# Interface mutations in a nanobody designed against an Oribacterium glutaredoxin

Target, glutaredoxin from an unclassified Oribacterium: MNPEPKLLTTFNCPKCKLVKKELVSRGIAFIECPSDKKSGIDLVVKYRVMTAPALFIPEAEDDYRYITDFQEIMDWIHEQQ

Starting nanobody: QVQLQESGGGLVQPGGSLRLSCAASGFTFSHYGMSWVRQAPGEGREWVSDISPLGLVTFYADSVKGRFTIARDNVKNTLYLLMDSLKSDDTAVYYCARIDPGTGIGTVEGFEHWGQGTQVTVSS

Backbone model:
Amino acid sequence: MNPEPKLLTTFNCPKCKLVKKELVSRGIAFIECPSDKKSGIDLVVKYRVMTAPALFIPEAEDDYRYITDFQEIMDWIHEQQ
Amino acid sequence: QVQLQESGGGLVQPGGSLRLSCAASGFTFSHYGMSWVRQAPGEGREWVSDISPLGLVTFYADSVKGRFTIARDNVKNTLYLLMDSLKSDDTAVYYCARIDPGTGIGTVEGFEHWGQGTQVTVSS
């Protein structure tokens, strides 16, 4: 059983807003992880991801692969049915 | 365009301290992690430290842990490296770099935006 995708976000981030909007419009459940909150800080510590937005896609229990390129994030969203 | 300019290098004796600065412009500084990398004469580049976009998470190479502190001021758009207990092995040109999406973390490769560097020389 895979948990939902996680989205690392930050302040004043137009690309973060676009990714959230697209996830919602496609009906894809996700967990927003703001970079100033524990959930976002934990992602940065574990995966050393240094930009936002970043989409974390479940692969196994408590393990994620991630996408940091904006267009690749949008492509992934558009490939879900 | 992205501009990064290091300063604060100099000549110090072993055991001394220096603070390096990197002035950033041309991008939203707080959206990017930043890195310090150094290069000794005749050597390849060595990763020193990374800091997360908001400054809440830091990483250090084993060779500098406990002696160096990376910090940032997102109001002044400035990255810092506070160097204490300097050794001769720390002699190098120090560069700041912006960590872009897809760049390897804790590495010296794949950075697209570098400063010109500042020389640190530690000699007895």
């Amino acid at each position: 059983m895979n948990p939902e995708p996680k989205l690392l976000t930050t302040f004043n981030c137009p690309k973060c807003k676009l990714v959230k909007k697209e996830l919602v419009s496609r009906g894809i459940a996700f967990i927003e992880c703001p970079s100033d909150k524990k959930s976002g800080i934990d992602l940065v510590v574990k995966y050393r991801v240094m930009t936002a937005p970043a989409l974390f896609i479940p692969e196994a229990e408590d393990d994620y692969r991630y996408i940091t390129d904006f267009q690749e994030i949008m492509d992934w969203i558009h490939e879900q049915q | 365009q992205v501009q990064l300019q290091e300063s604060g290098g100099g000549l110090v004796q072993p055991g001394g301290s220096l603070r390096l600065s990197c002035a950033a412009s041309g991008f939203t500084f707080s959206h990017y992690g930043m890195s310090w990398v150094r290069q000794a004469p005749g050597e390849g580049r060595e990763w020193v430290s990374d800091i997360s976009p908001l400054g809440l998470v830091t990483f250090y190479a084993d060779s500098v842990k406990g002696r160096f502190t990376i910090a940032r001021d997102n109001v002044k758009n400035t990255l810092y490296l506070l160097m204490d207990s300097l050794k001769s092995d720390d002699t190098a040109v120090y560069y700041c770099a912006r960590i872009d999406p897809g760049t390897g973390i804790g590495t010296v490769e794949g950075f697209e935006h570098w400063g010109q560097g500042t020389q640190v020389t530690v000699s007895s």

The site centred on the target loop from Arg48 to Thr51. Of the nanobody's binding loops, CDR1 touched it and target Thr10 to Cys13, CDR2 extended to the helix bearing target Ile41, Val44 and Val45, and CDR3 reached target Thr68.

All structures and binding outcomes were predicted, not measured. Each round mutated the incumbent, the best design so far. Numbering is sequential along each chain rather than by an antibody scheme.

## CDR1, CDR2 and the central target loop

Round 1 changed leucine 54 to histidine in CDR2, and the predicted strength of binding shrank. The leucine had rested against target Ser35 and Asp36. A more polar ring may have fitted poorly there, but the variant could not be placed reliably and was dropped.

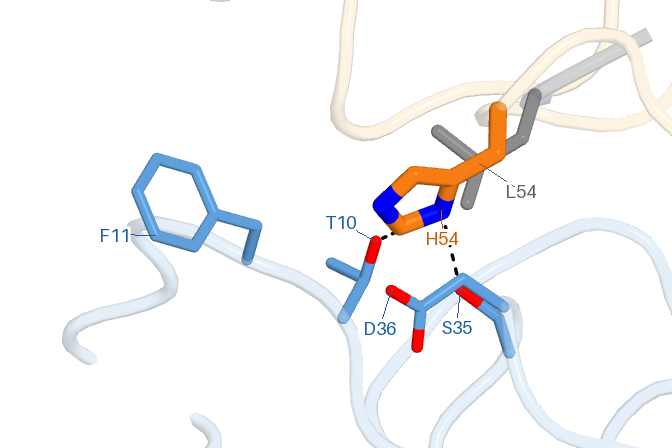
Leucine 54 (gray) to histidine (orange), with target Thr10, Phe11, Ser35 and Asp36 in blue. Here and below, any dashes link polar atoms that lie close in one sampled model; the text counts only contacts that most of the models share.

In round 2, with serine 52 to threonine in CDR2, the modelled interaction lost strength against the incumbent. The serine had only grazed target Val44 and Met50. An added methyl group might have crowded them, though no dependable pose emerged to show it.

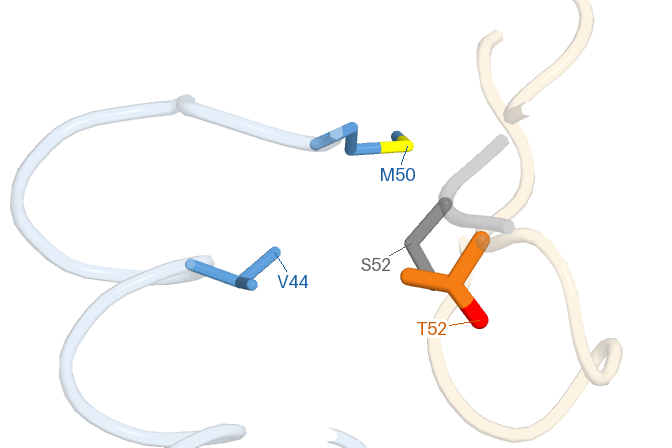
Serine 52 to threonine, beside target Val44 and Met50.

Round 3 changed tyrosine 32 to serine in CDR1, which by prediction made the binder worse at holding the target. The tyrosine's marginal contact with target Met50 and Thr51 did not explain the loss, and the variant's placement was uncertain.

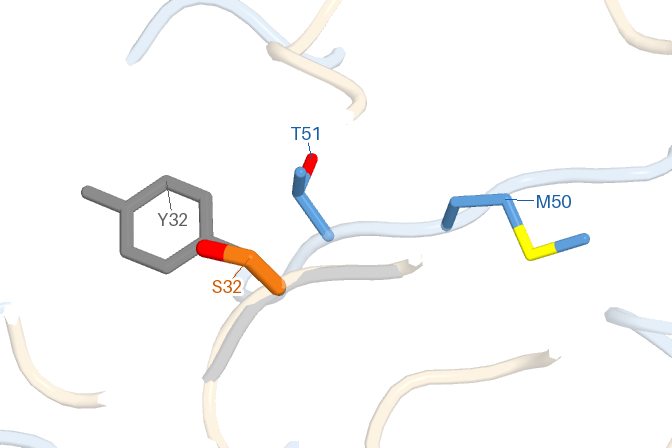
Tyrosine 32 to serine, overlaid on the earlier pose, with target Met50 and Thr51.

## CDR3 beside target Arg48

Round 4 combined serine 52 to glycine, glycine 102 to alanine and isoleucine 105 to asparagine, and the computed association seemed to deteriorate. In CDR3, the Gly102 backbone had hydrogen-bonded to target Thr68, and Ile105 had lain against target Arg48 and Met50. No reliable pose was found, no single mutation could be blamed, and the starting design remained the incumbent.

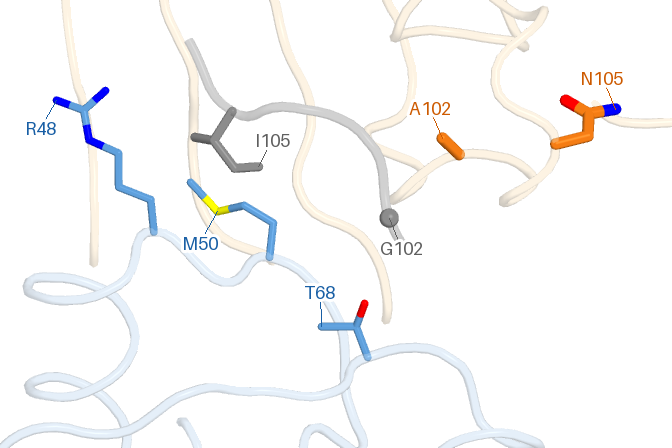
Glycine 102 to alanine and isoleucine 105 to asparagine, overlaid on the earlier pose, with target Arg48, Met50 and Thr68.

In round 5, isoleucine 105 to glycine yielded a tighter predicted binder, which became the incumbent. Glycine gave up the packing on target Arg48 and Met50, merely brushing the arginine, while binder Leu54 gained contact with target Phe11. Removing hydrophobic bulk here may have let the nanobody settle better.

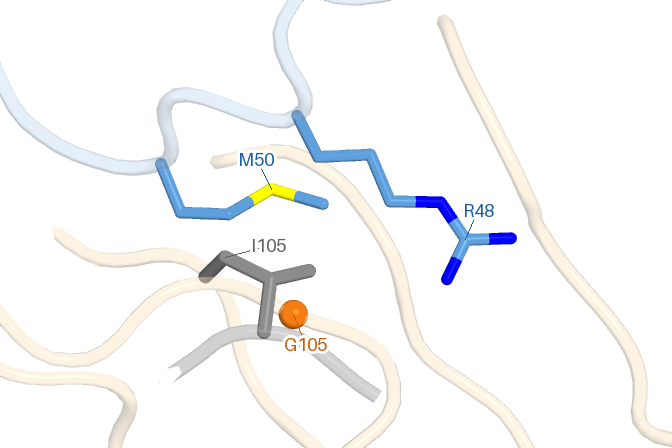
Isoleucine 105 to glycine, beside target Arg48 and Met50.

Round 6 paired glycine 104 to asparagine with threonine 107 to serine, which seemed not to matter for predicted binding. Where glycine had skimmed target Arg48, asparagine hydrogen-bonded to and leaned on target Tyr66. Binder position 107 made no lasting contact either way. Despite the new bond, the pair was not kept.

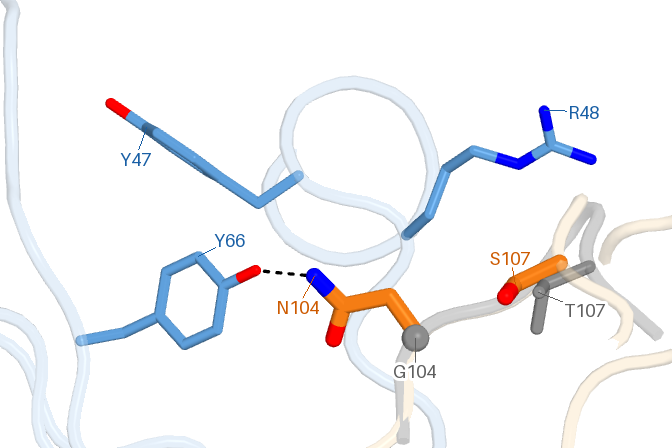
Glycine 104 to asparagine and threonine 107 to serine, with target Tyr47, Arg48 and Tyr66.

## The surfaces around target Met50 and Tyr66

Round 7 changed proline 53 to tryptophan in CDR2, and the predicted strength of binding grew. Proline had touched only target Met50. Tryptophan also reached target Leu8, Thr10, Ser35, Val44, Thr51 and Ala52, hydrogen-bonding to Thr10 and Ser35. Its broad ring and polar NH apparently suited a pocket lined with both hydrocarbon and hydroxyl groups. Binder Asp50 gained packing on target Met50, while binder His31 lost target Cys13. The mutation was kept.

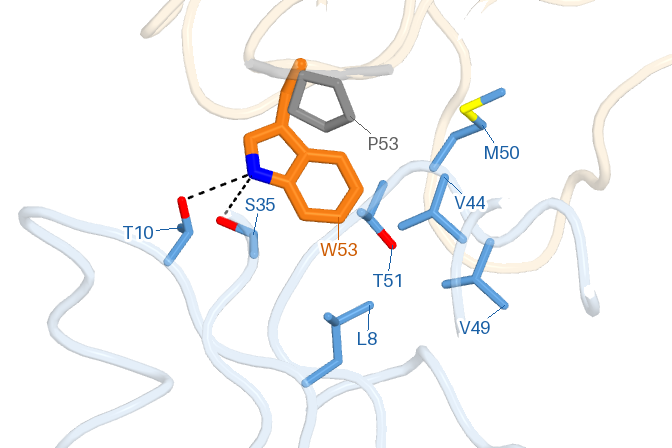
Proline 53 to tryptophan, among target Leu8, Thr10, Ser35, Val44, Val49, Met50 and Thr51.

In round 8, with isoleucine 99 to proline and glycine 104 to asparagine in CDR3, the modelled interaction gained strength over the incumbent. Proline preserved the packing on target Met50, and asparagine again bonded to target Tyr66. Binder His31 regained target Cys13 and added a backbone hydrogen bond to target Thr51. Binder Trp53 reached target Val49, while binder Phe59 left target Met50. Both mutations restrict the backbone and may have steadied the loop, but neither was tested alone. Both were carried forward.

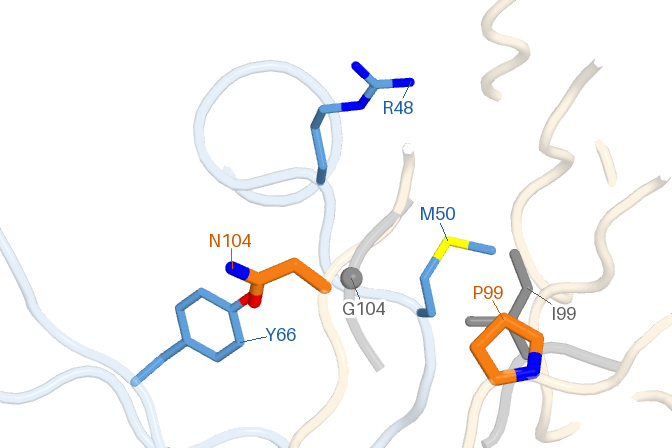
Isoleucine 99 to proline and glycine 104 to asparagine, with target Arg48, Met50 and Tyr66.

Round 9 introduced aspartate 50 to tryptophan, valine 57 to tyrosine and proline 99 to tryptophan, and the binder was predicted to be far worse at holding the target. In CDR2, Asp50 had formed a salt bridge with target Arg48, and Val57 had fitted against target Val44 and Val45. Binder Pro99 had touched target Met50. Lost charge pairing and aromatic crowding were plausible causes, but no trustworthy pose was obtained.

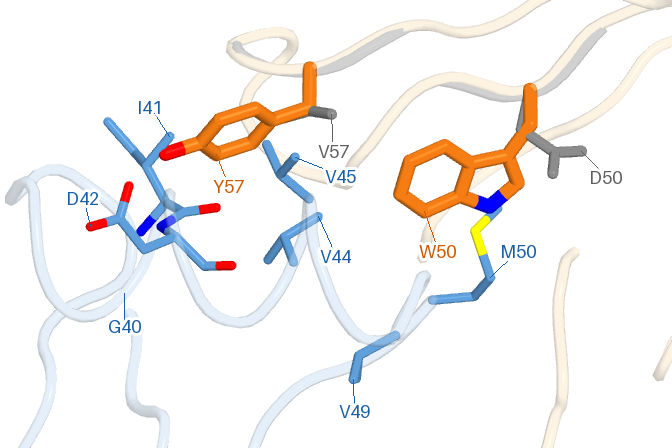
Aspartate 50 to tryptophan and valine 57 to tyrosine, overlaid on the earlier pose, near target Ile41, Val44, Val45 and Met50.

In round 10, with asparagine 104 to threonine, the computed association seemed to hold. Threonine, also small and polar, maintained a hydrogen bond to target Tyr66, although binder Pro101 lost contact with target Asp69. The incumbent retained asparagine.

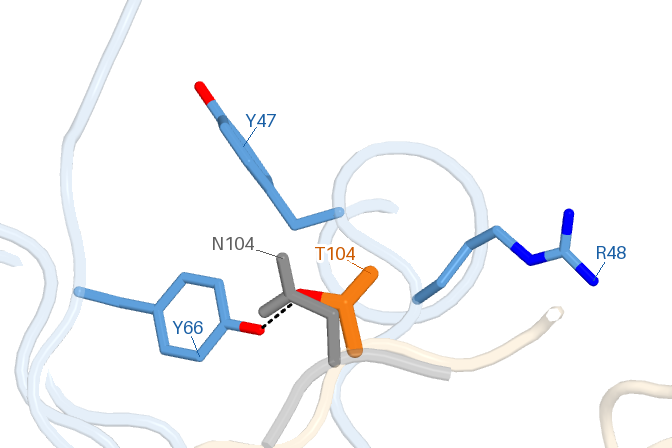
Asparagine 104 to threonine, with target Tyr47, Arg48 and Tyr66.

In round 11, tryptophan 53 to tyrosine yielded a far looser predicted binder that could not be positioned with confidence. The smaller ring probably could not reproduce tryptophan's fit in the pocket or its bonds to target Thr10 and Ser35, suggesting that aromatic character alone was insufficient.

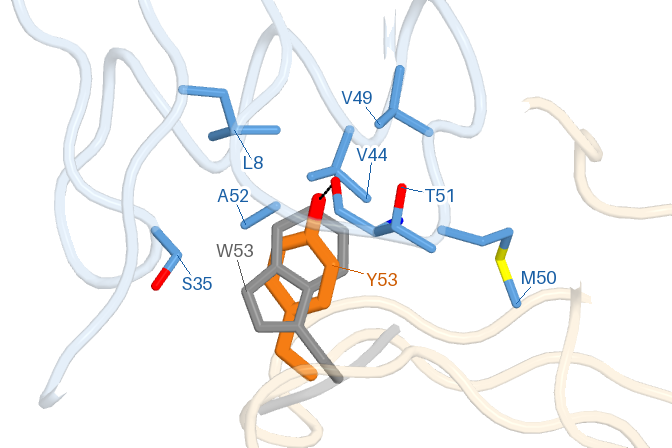
Tryptophan 53 to tyrosine, among target Leu8, Ser35, Val44 and Val49 to Ala52.

Round 12 combined serine 35 to valine in CDR1 with serine 52 to leucine and proline 99 to isoleucine, which seemed to hurt predicted binding greatly. Valine made no stable contact, leucine pressed on target Val44 and Met50, and isoleucine kept the Met50 packing. Both serines had made only faint contact. Despite added packing elsewhere, the backbone bonds from binder Gly33 to target Met50 and from binder His31 to target Thr51 disappeared, suggesting that CDR1 had been displaced.

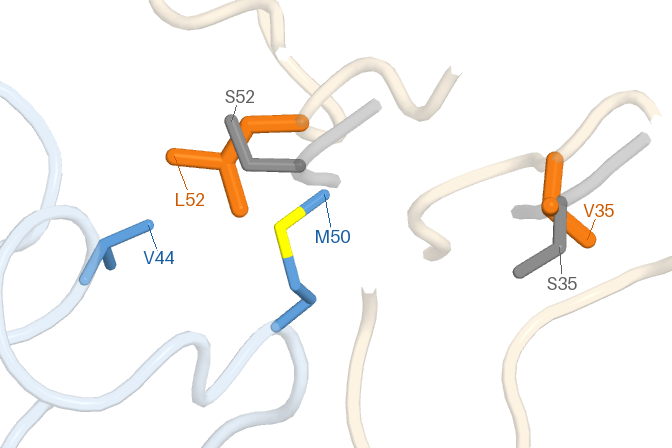
Serine 52 to leucine and serine 35 to valine, beside target Val44 and Met50.

## CDR3 between target Arg48 and Asp69

Round 13 changed glycine 105 to tryptophan, and the predicted strength of binding shrank sharply. Glycine had by then formed a backbone-to-backbone hydrogen bond with target Arg48. Tryptophan also bonded to that backbone and covered target Arg48, Val49 and Met50, but binder Trp53, Phe59 and Pro101 lost target Val49, Val45 and Asp69, respectively. As with isoleucine, bulk against this loop appeared to cost contacts elsewhere.

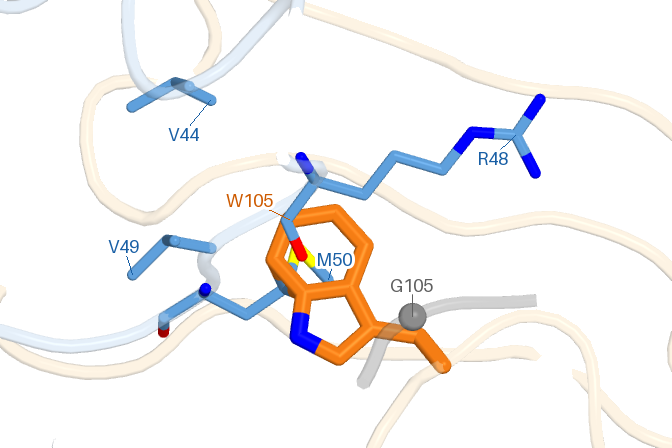
Glycine 105 to tryptophan, with target Val44, Arg48, Val49 and Met50.

In round 14, with proline 101 to arginine, the modelled interaction gained strength, giving a new incumbent. Proline had sat against target Thr68 and Asp69, whereas arginine only grazed target Met50 and Thr68. Binder Tyr32 gained packing on target Thr51, and binder Gly105 lost its bond to target Arg48. These contacts did not clearly explain the gain.

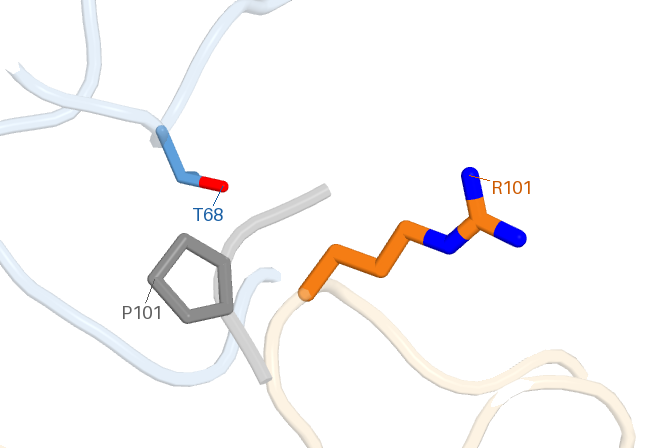
Proline 101 to arginine near target Thr68, with the old binder overlaid on the new pose.

Round 15 introduced histidine 31 to methionine, arginine 101 to asparagine and glycine 102 to leucine, which by prediction made the binder far worse at holding the target. In CDR1, methionine still touched target Thr10 and Cys13 but lacked histidine's hydrogen bonds to the target backbone at Phe11 and Asn12. Asparagine made little contact, and leucine lost glycine's backbone bond to target Tyr66. The salt bridge from binder Asp50 to target Arg48 also broke. These polar losses together probably accounted for the decline.

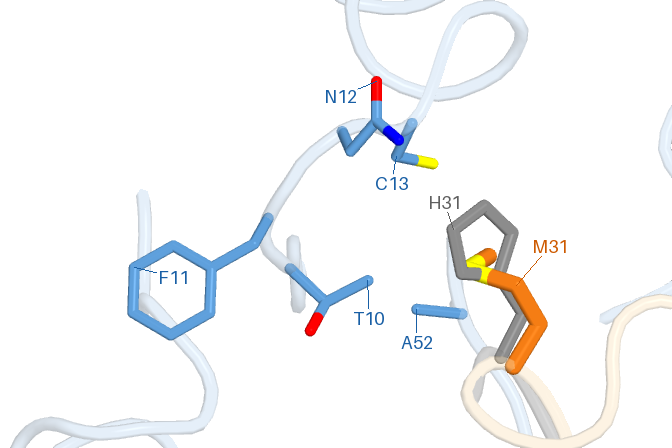
Histidine 31 to methionine, with target Thr10 to Cys13 and Ala52.

In round 16, with glycine 102 to arginine, glycine 105 to arginine and phenylalanine 111 to glycine, the computed association seemed to improve. Binder Arg102 traded glycine's bond to target Tyr66 for backbone bonds to target Thr68 and a salt bridge with target Asp69. Where glycine had brushed target Arg48, binder Arg105 instead paired with target Glu59 and Asp63 and lay along target Arg65. Binder Arg101 and Thr103 gained bonds to the target backbone, while binder position 111 had no steady contact before or after. Charge complementarity probably helped, though no mutation was isolated. All three were kept.

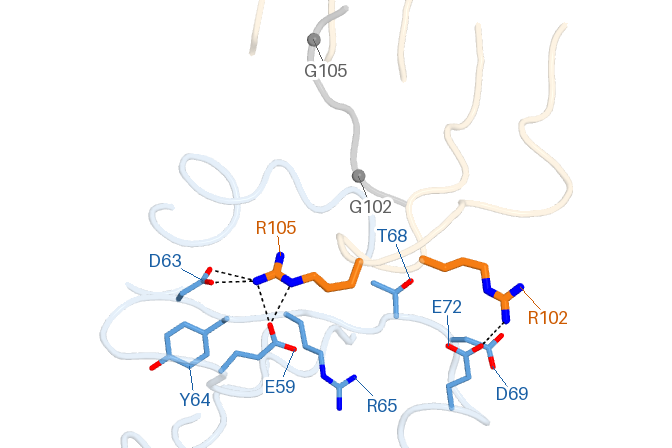
Glycines 102 and 105 to arginine near target Glu59, Asp63, Arg65, Thr68 and Asp69, with the old binder overlaid on the new pose.

In round 17, phenylalanine 59 to aspartate, threonine 103 to phenylalanine and asparagine 104 to tryptophan yielded a far looser predicted binder. In CDR2, aspartate replaced packing on target Val45 and Arg48 with a salt bridge to that arginine. The new CDR3 aromatics made only glancing contact, forfeiting hydrogen bonds to the target backbone at Tyr64 and Tyr66. Binder His31 and Trp53 also lost bonds, and the new salt bridge apparently could not compensate.

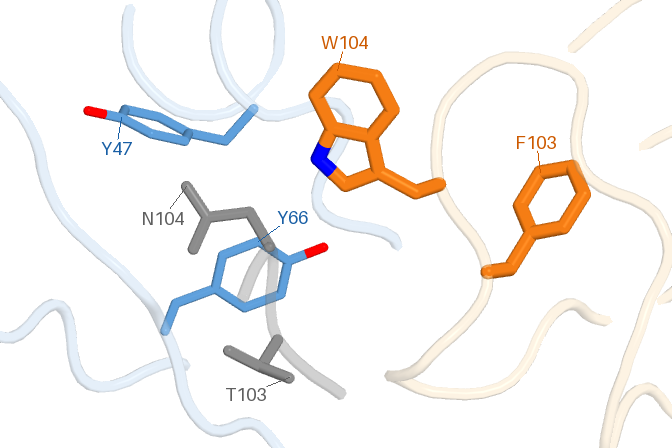
Threonine 103 to phenylalanine and asparagine 104 to tryptophan near target Tyr47 and Tyr66, with the old binder overlaid on the new pose.

## The whole interface

The round 16 design was best overall, with a confidently modelled interface and far better predicted binding than the start. It carried Trp53, Pro99, Arg101, Arg102, Asn104, Arg105 and Gly111.

Its sequence: QVQLQESGGGLVQPGGSLRLSCAASGFTFSHYGMSWVRQAPGEGREWVSDISWLGLVTFYADSVKGRFTIARDNVKNTLYLLMDSLKSDDTAVYYCARPDRRTNRGTVEGGEHWGQGTQVTVSS

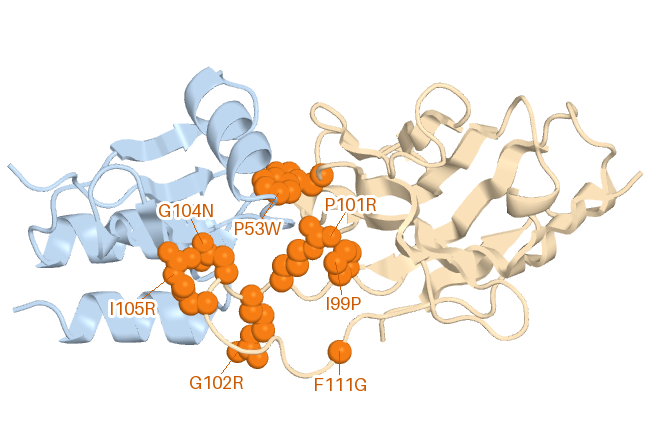
The final complex, with the target pale blue, the binder pale orange and side chains that differ from the start as orange spheres.

The predictions favored a binder with tryptophan at 53 filling the pocket beside target Met50, and with His31 and Gly33 hydrogen-bonding to the target backbone. The best design also retained hydrophobic side chains at 54, 56, 57 and 59, and an aspartate at 50 opposite target Arg48. In CDR3, the favored combination was proline at 99, arginine at 101, small polar residues at 103 and 104 along the target strand, and arginines at 102 and 105 facing target carboxylates.

The predictions disfavored replacing binder Tyr32, Ser52 or Leu54 with the residues tried, tyrosine at 53, and hydrophobic bulk at 105. Combinations that added large nonpolar side chains at the expense of hydrogen bonds or salt bridges consistently fared poorly.